A phenylalanine in the middle of an exposed strand is the most distinctive feature of this site. It has two more phenylalanines near it on the same strand, and a binder has to cover this greasy ground while also pairing with the strand's backbone. The target is a DUF1330 domain-containing protein from Vibrio aestuarianus, and the binder is a minibinder of 78 residues. All structures and binding outcomes here are calculated; none has been measured.

Target sequence: MYEFLVGLEVSNDEVYSDYRSAMKPILKSFGGSFGFDFVVSEVLLSEVDDPINRVFTIRFPSQTAAEAFFSDSEYLKIKAQYFDASVSHTTIISSYEKAT

Starting binder sequence: GESEREYEYEVPLRFRVRGRTYYADFTLRFTADALDDDGAVEPIYVKVRVPGSKEVLAEAFKRLFEVLEEIKAEIRAQ

Structure prediction before any mutation:
């Protein structure tokens, strides 16, 4: 299983919620799922200047499945419609192979 | 009501990254819905203090996930 630990700066909570609702069925069709999901009120990062107010894990059966999902044409329409309008910064905190 | 539980935890962590000791402090607030296995409906609300780099932040969250799995197991055993 391949997992990403992601931090976002969400600029519009309502539109971001629409993104999650729209993308989740497509994510599941690629075998993907979210893990723990955090709304962050404060992060002190002395050496990282990235703004982060949301943190989550997203996981896939393989790195190949992740690449297929993120390049999927229906996903990209949803990303363009909702994610790009509601997220001002994306930080990939870590990515790694994870045992089940 | 009794049917709706809100949980609150303070999770102080001490860990090493490349031989240096760091401290992180997480304050968590959530309901059981935040702990669903396959994409929780509700998020965990967190206040976090983690000084350092992206590598340190990653280790802090990794340790937090271990604690959350224990908390989740404890809640489900009730």
């Amino acid at each position: 299983m391949y997992e990403f630990l992601v931090g976002l700066e969400v600029s519009n909570d309502e539109v971001y919620s629409d993104y999650r609702s729209a993308m989740k069925p497509i994510l599941k069709s690629f075998g993907g799922s979210f893990g723990f999901d955090f709304v962050v009120s404060e992060v002190l990062l002395s050496e990282v200047d990235d703004p982060i107010n949301r943190v989550f894990t997203i996981r896939f059966p393989s790195q190949t499945a992740a690449e297929a999902f993120f390049s999927d044409s229906e996903y990209l329409k949803i990303k363009a419609q909702y994610f790009d309008a509601s997220v001002s910064h994306t930080t990939i905190i870590s990515s790694y192979e994870k045992a089940t | 009501g009794e049917s709706e539980r809100e949980y609150e935890y303070e999770v102080p962590l001490r860990f090493r990254v490349r031989g240096r000791t760091y401290y992180a402090d997480f304050t968590l607030r959530f309901t059981a819905d935040a702990l669903d296995d396959d994409g929780a409906v509700e998020p965990i609300y967190v206040k976090v203090r983690v000084p350092g780099s992206k590598e340190v932040l990653a280790e802090a969250f990794k340790r937090l996930f271990e604690v959350l799995e224990e908390i989740k197991a404890e809640i489900r055993a009730q």

The central phenylalanine is the target's Phe38, with Phe34 and Phe36 beside it in sequence. The strand runs on through Val39 and Val40 into a loop, from Ser41 to Val48, that includes Glu42 and Glu47. The binder meets this surface with two elements. Its strand 3, around Ile44 to Arg49, pairs backbone to backbone with the target's strand and loop. Its helix 1 lays Phe61, Leu64, Phe65 and Leu68 over the phenylalanines and the nearby Leu5, Val55 and Thr57. The starting binder is the first working design.

### Leu68 to Met

This swap on the binder's helix 1 is predicted to be deleterious, so the working design keeps Leu68. Leu68 packs against the target's Phe36 and Phe38, whereas Met68 holds only Phe36. Both side chains are nonpolar, so the loss probably comes from shape: the longer, unbranched methionine seems to cover Phe38 less well.

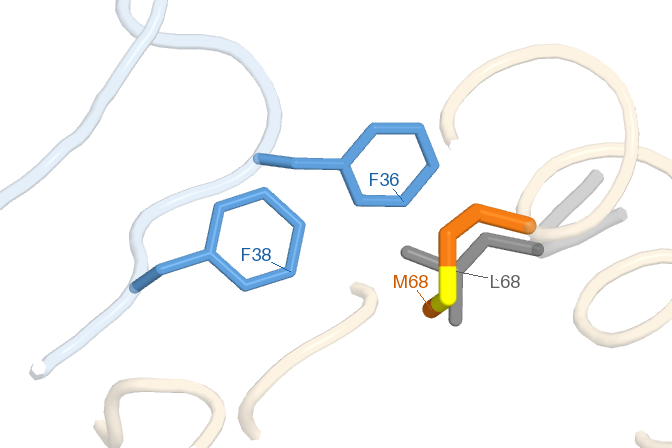
Leu68 (gray) to Met (orange) on the binder, with the target's Phe36 and Phe38 in blue. Here and below, any dashes link polar atoms that lie close in one sampled model; the text follows the consensus of the predictions, so the two can differ.

### Phe61 to His

Predicted to be strongly deleterious, this helix 1 swap is not kept. Phe61 sits against the target's Leu5, Phe38 and Val55, an entirely nonpolar setting. The model does not place His61 reliably, so its new contacts cannot be read. A likely reason for the drop is polarity, since histidine is aromatic too but far less at home among greasy side chains.

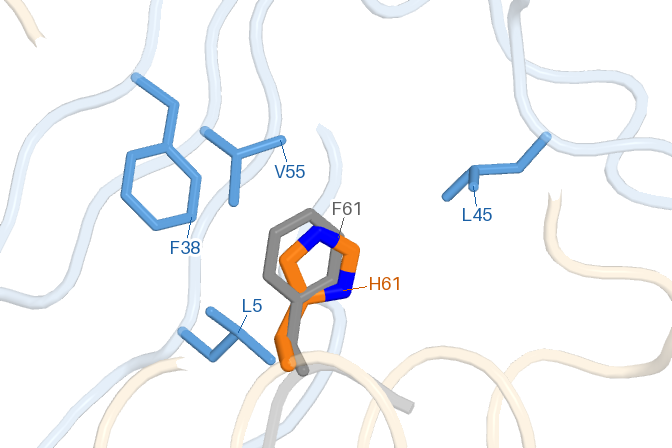
Phe61 to His on the binder, with the target's Leu5, Phe38, Leu45 and Val55.

### Val46 to Trp

The swap is predicted to be strongly deleterious, and Val46 stays. In the working design this strand 3 residue packs on the target's Phe38 and Val40, and its backbone bonds with Val39 and Ser41. Trp46 packs on Val40 and Val43 instead, and its backbone pairs with Leu44. The binder moves on the target: Val41 picks up contacts with Asp37 and Phe38, but Pro43 and Ile44 lose some of theirs. Tryptophan is probably too large for the space valine fills.

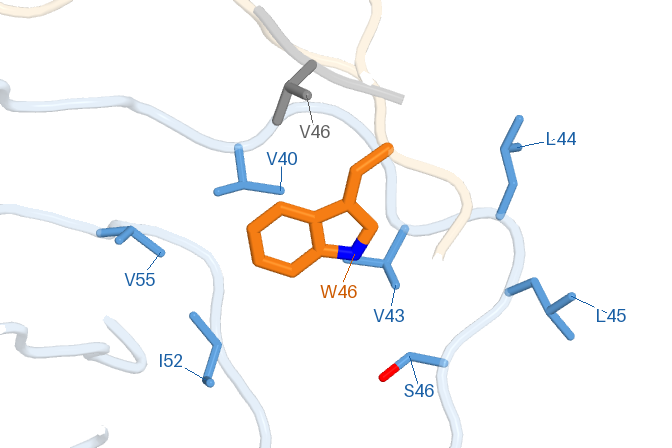
Val46 to Trp, the old binder laid onto the new model, with the target's Val40, Val43, Leu44, Leu45, Ser46, Ile52 and Val55.

### Phe61 to Val

Here too the prediction is strongly deleterious, and the working design is unchanged. Val61 still touches the target's Leu5 but no longer reaches Phe38 or Val55. Binder Lys54 gains a salt bridge with the target's Asp50, while binder Val46 loses its packing on Val40. Valine is nonpolar, as the site seems to ask, but probably too small to fill the space of a phenylalanine.

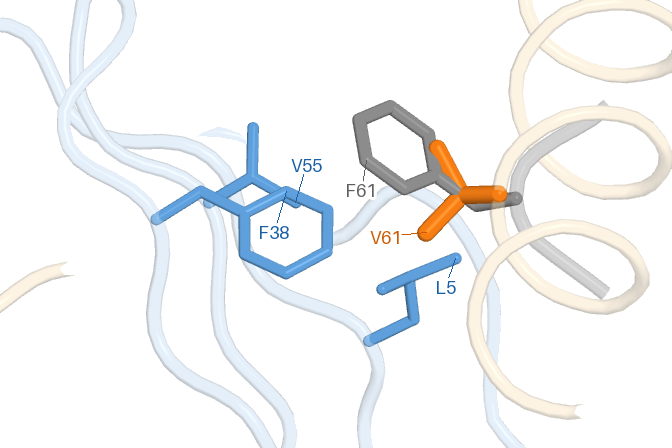
Phe61 to Val on the binder, with the target's Leu5, Phe38 and Val55.

### Val46 to Tyr

Tyrosine at this strand position is predicted to be strongly deleterious and is dropped. Tyr46 packs on the target's Val40 and Val43, giving up Phe38, and its backbone now bonds with Glu42 rather than Val39 and Ser41. Nearby, Pro43 loses Asp37, Ile44 loses a backbone bond with Asp37, and Tyr45 loses Val39. Size is again the likely problem, as a bulky ring replaces a compact side chain.

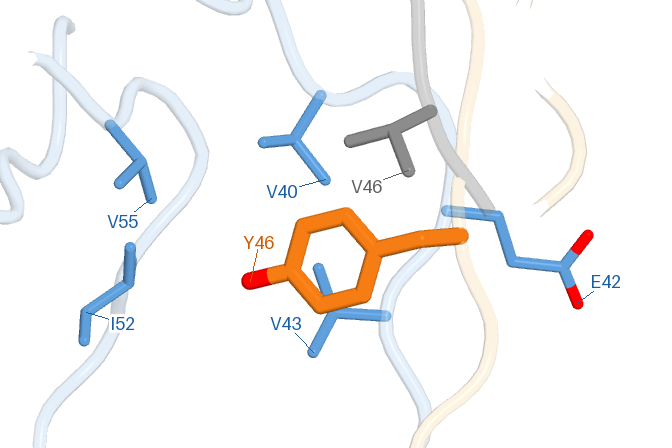
Val46 to Tyr, the old binder laid onto the new model, with the target's Val40, Glu42, Val43, Ile52 and Val55.

### Lys47 to Arg

This swap is predicted to be neutral, and the working design keeps Lys47. The residue lies on strand 3, where lysine packs along the target's Glu42. Arg47 does the same. Both side chains are long and positively charged, which probably explains why either suits a place beside a glutamate.

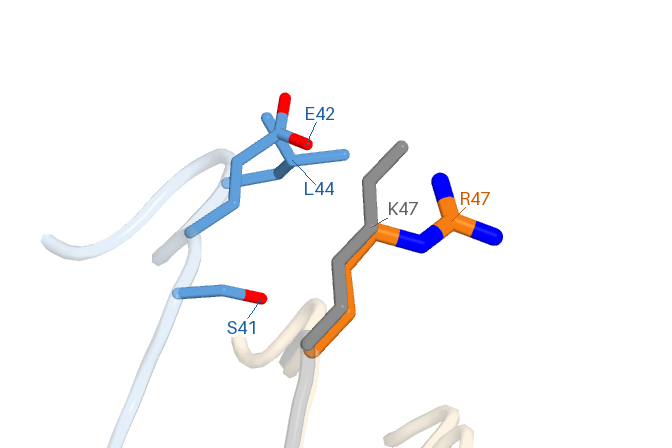
Lys47 to Arg on the binder, with the target's Ser41, Glu42 and Leu44.

### Ile44 to Glu

Predicted to be strongly deleterious, the swap is not carried forward. Ile44 packs on the target's Phe38 while its backbone pairs with Asp37 and Val39. Glu44 keeps no lasting contact with the target, and the neighboring Pro43 and Tyr45 lose their hold on Asp37 and Val39. A negative charge is likely a poor replacement for a greasy side chain facing Phe38.

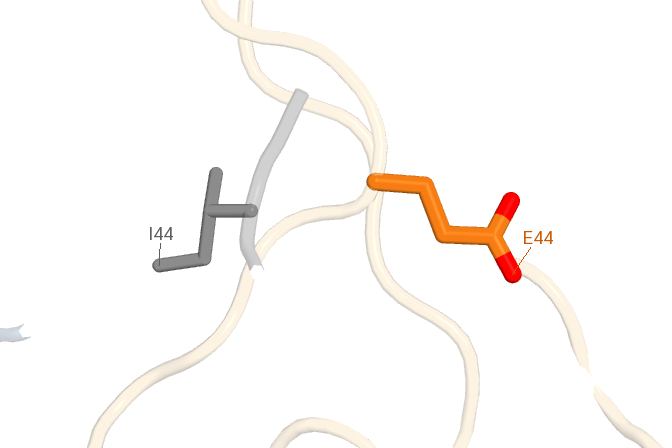
Ile44 to Glu, the old binder laid onto the new model; no target residue lies close enough to be drawn.

### Gly39 to Trp

The swap is predicted to be strongly deleterious, so Gly39 remains. This glycine sits in the binder loop ahead of strand 3 and makes only light contact with the target's Phe34. Trp39 finds no stable partner on the target, and Ile44 loses both its packing on Phe38 and its backbone pairing with Asp37 and Val39. The large side chain probably does not fit where glycine has none, and the strand pays for it.

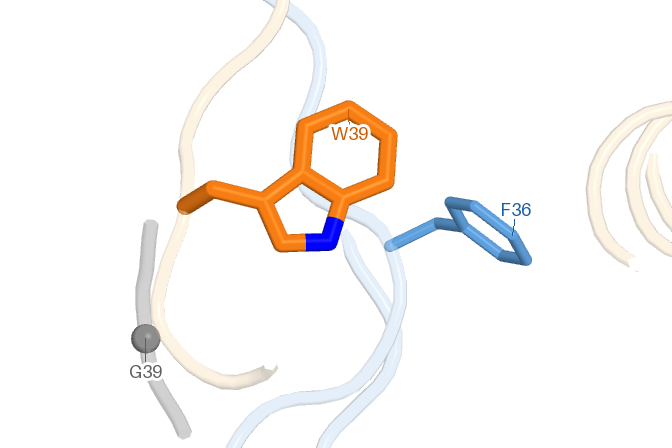
Gly39 to Trp, the old binder laid onto the new model, with the target's Phe36.

### Phe65 to Trp

On helix 1, this swap is predicted to be strongly deleterious and is set aside. Phe65 packs on the target's Leu5, Phe36, Phe38 and Thr57. Trp65 keeps Phe36 and Thr57 but loses Leu5 and Phe38. The wider ring system is probably too big to settle as phenylalanine does.

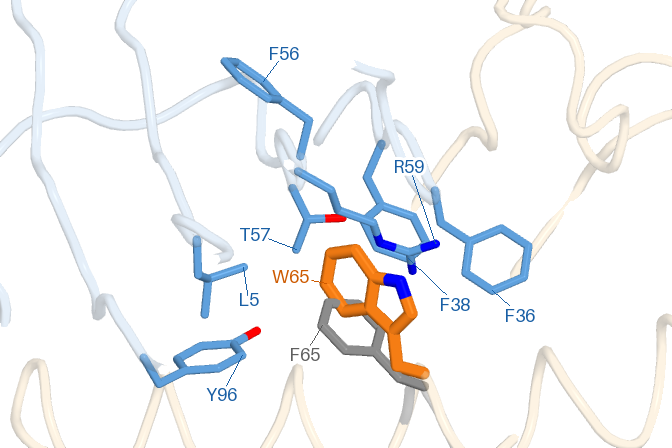
Phe65 to Trp on the binder, with the target's Leu5, Phe36, Phe38, Phe56, Thr57, Arg59 and Tyr96.

### Tyr45 to Lys

This strand 3 swap is predicted to be beneficial, and Lys45 joins the working design. Tyr45 packs on the target's Val39, while Lys45 makes only slight contact there. Elsewhere, binder Pro43 adds packing on the target's Arg54. That one gain sits beside a weakened contact, so the contacts do not really explain the improvement.

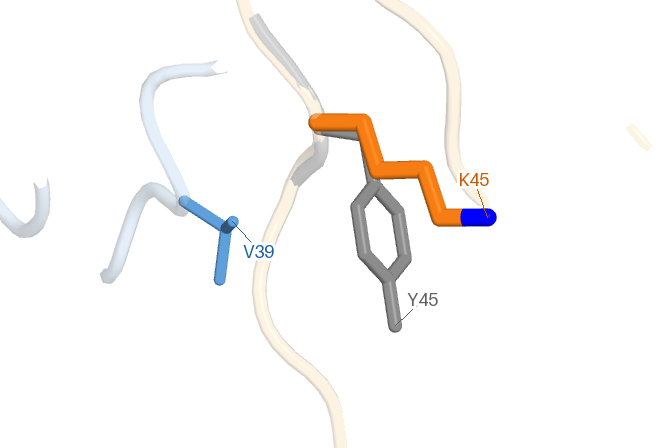
Tyr45 to Lys on the binder, with the target's Val39.

### Phe65 to Met

Methionine at this helix position is predicted to be neutral, and the working design retains Phe65. Met65 still packs on the target's Phe36, Phe38 and Thr57, though not on Leu5, and binder Pro43 loses its contact with Phe38. Methionine is nonpolar and slimmer than tryptophan, which may be why it can stand in for phenylalanine here.

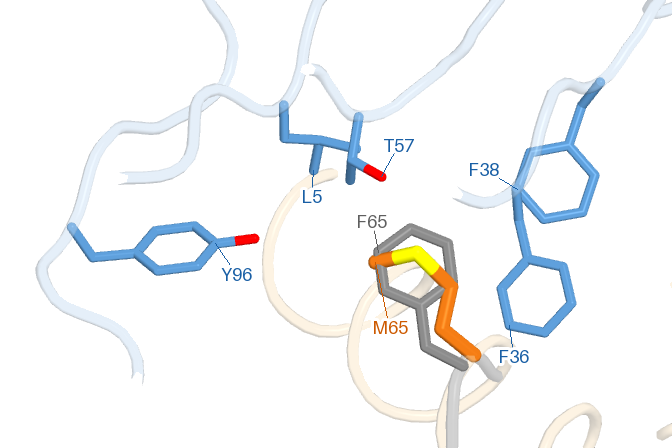
Phe65 to Met on the binder, with the target's Leu5, Phe36, Phe38, Thr57 and Tyr96.

### Phe61 to Lys

The swap is predicted to be strongly deleterious, and Phe61 stays. The model cannot settle on a position for Lys61, so there are no dependable new contacts to compare with the old packing on the target's Leu5, Phe38 and Val55. The likely cause is charge: lysine's is costly to bury among nonpolar side chains.

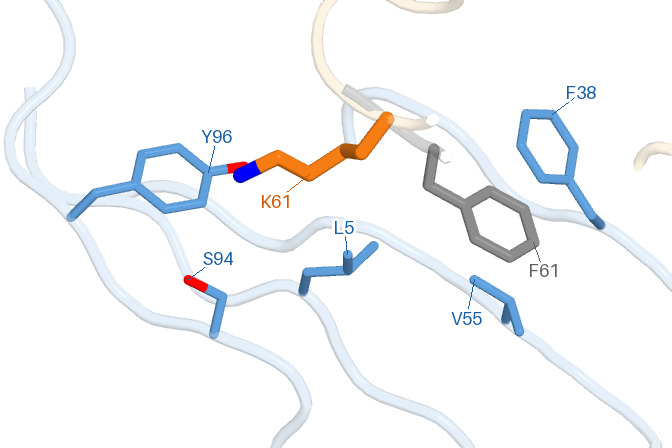
Phe61 to Lys on the binder, with the target's Leu5, Phe38, Val55, Ser94 and Tyr96.

### Ser53 to Gly

Predicted to be beneficial, this swap enters the working design alongside Lys45. Residue 53 is in the binder loop just before helix 1. Ser53 lightly touches the target's Glu47 and Val48, and Gly53 only Val48. The gains lie nearby: Lys47 forms a salt bridge with the target's Glu42, and the backbones of Val48 and Val50 bond with that of Leu45. Losing the side chain may let the loop sit more comfortably against the target.

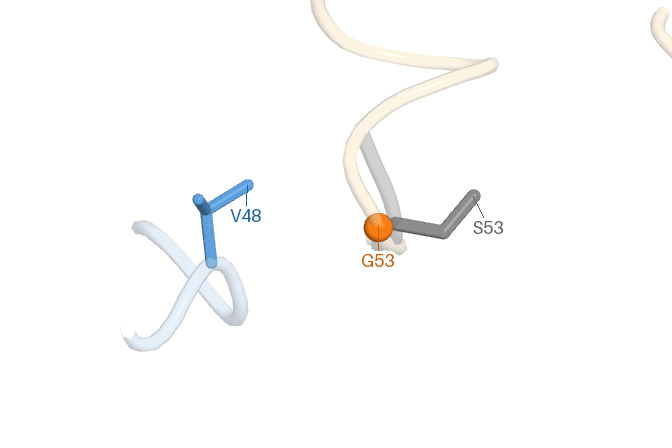
Ser53 to Gly on the binder, with the target's Val48.

### Lys45 to Ile

This swap is predicted to be strongly deleterious, and Lys45 is kept. Ile45 shifts from brushing the target's Val39 to brushing Ser41 and Glu42. Val46 gains a backbone bond with Glu42 and Lys47 packs on Leu44, but Pro43 loses Asp37, Val39 and Arg54. Isoleucine lacks the polar end that both lysine and tyrosine carry, which may be what this position misses.

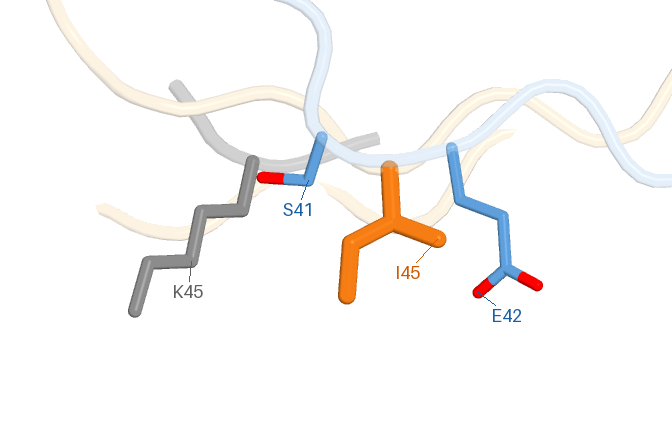
Lys45 to Ile, the old binder laid onto the new model, with the target's Ser41 and Glu42.

### Pro43 to Asn

The prediction is strongly deleterious, so Pro43 remains. This loop residue packs on the target's Asp37, Phe38, Val39 and Arg54. Asn43 trades all of that for a backbone bond with Asp37. Leu28 and Val41 gain contacts with Phe38 and Asp37, but Val50 and Pro51 lose theirs with Leu45. The polar asparagine is probably a weaker partner for Phe38 and Val39 than the nonpolar proline.

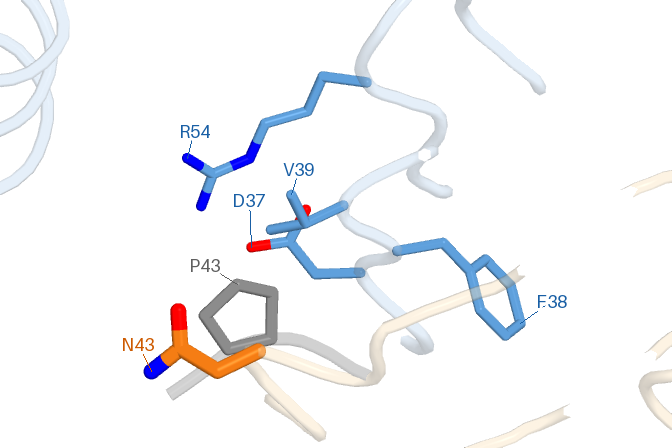
Pro43 to Asn on the binder, with the target's Asp37, Phe38, Val39 and Arg54.

### Leu28 to Ile

This swap on the binder's strand 2 is predicted to be neutral, and the working design keeps Leu28. Leu28 only grazes the target's Phe38, and Ile28 has no lasting contact at all. With so little touching to begin with, there is probably little to lose.

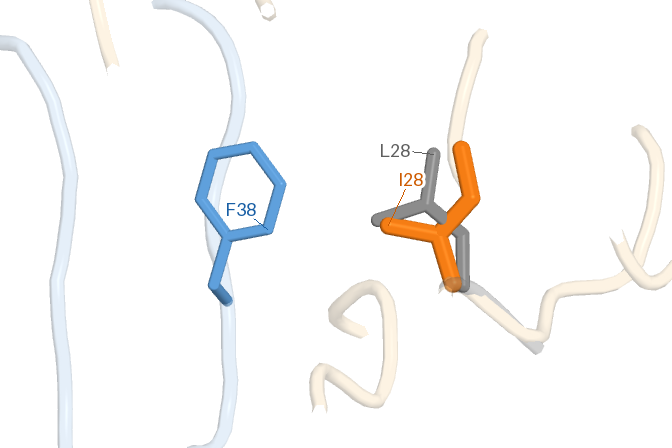
Leu28 to Ile on the binder, with the target's Phe38.

### What this target wants from a binder

The best design is the starting binder with Tyr45 to Lys and Ser53 to Gly, and together these are predicted to be strongly beneficial relative to the start.

Final binder sequence: GESEREYEYEVPLRFRVRGRTYYADFTLRFTADALDDDGAVEPIKVKVRVPGGKEVLAEAFKRLFEVLEEIKAEIRAQ

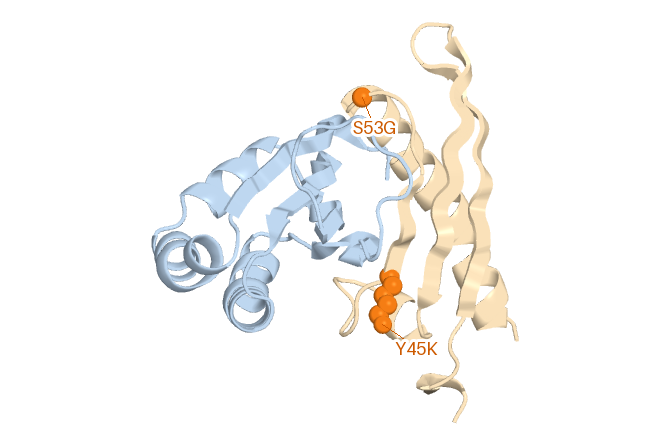
The whole final complex, target pale blue and binder pale orange, with the side chains that differ from the start as orange spheres.

The predictions favor a nonpolar helix face over the target's Phe36 and Phe38. Position 61 carries much of it and wants phenylalanine: valine appears too small, and histidine and lysine too polar. Position 65 accepts phenylalanine or methionine but not tryptophan. Position 68 prefers leucine to methionine. Leu64 also packs on Phe38, though no swap tests it.

The binder's strand 3 must stay in register with the target's strand. Position 46 favors compact valine over large aromatic residues. Isoleucine at 44 and proline at 43 suit the ground around Phe38 and Val39, where glutamate and asparagine, the only alternatives tried, do badly. Position 45 favors lysine, then tyrosine, with isoleucine well behind, for reasons the contacts leave unclear. At 47, a long positive side chain suits the target's Glu42, and lysine and arginine serve equally well.

The loops call for restraint. Glycine is favored at 53 over serine, and at 39 over tryptophan, the only other residue tried there. Position 28, at the rim, tolerates either leucine or isoleucine.

What to avoid, then, is charge or polarity against Phe38, oversized rings at 46 and 65, and bulk in the loop at 39.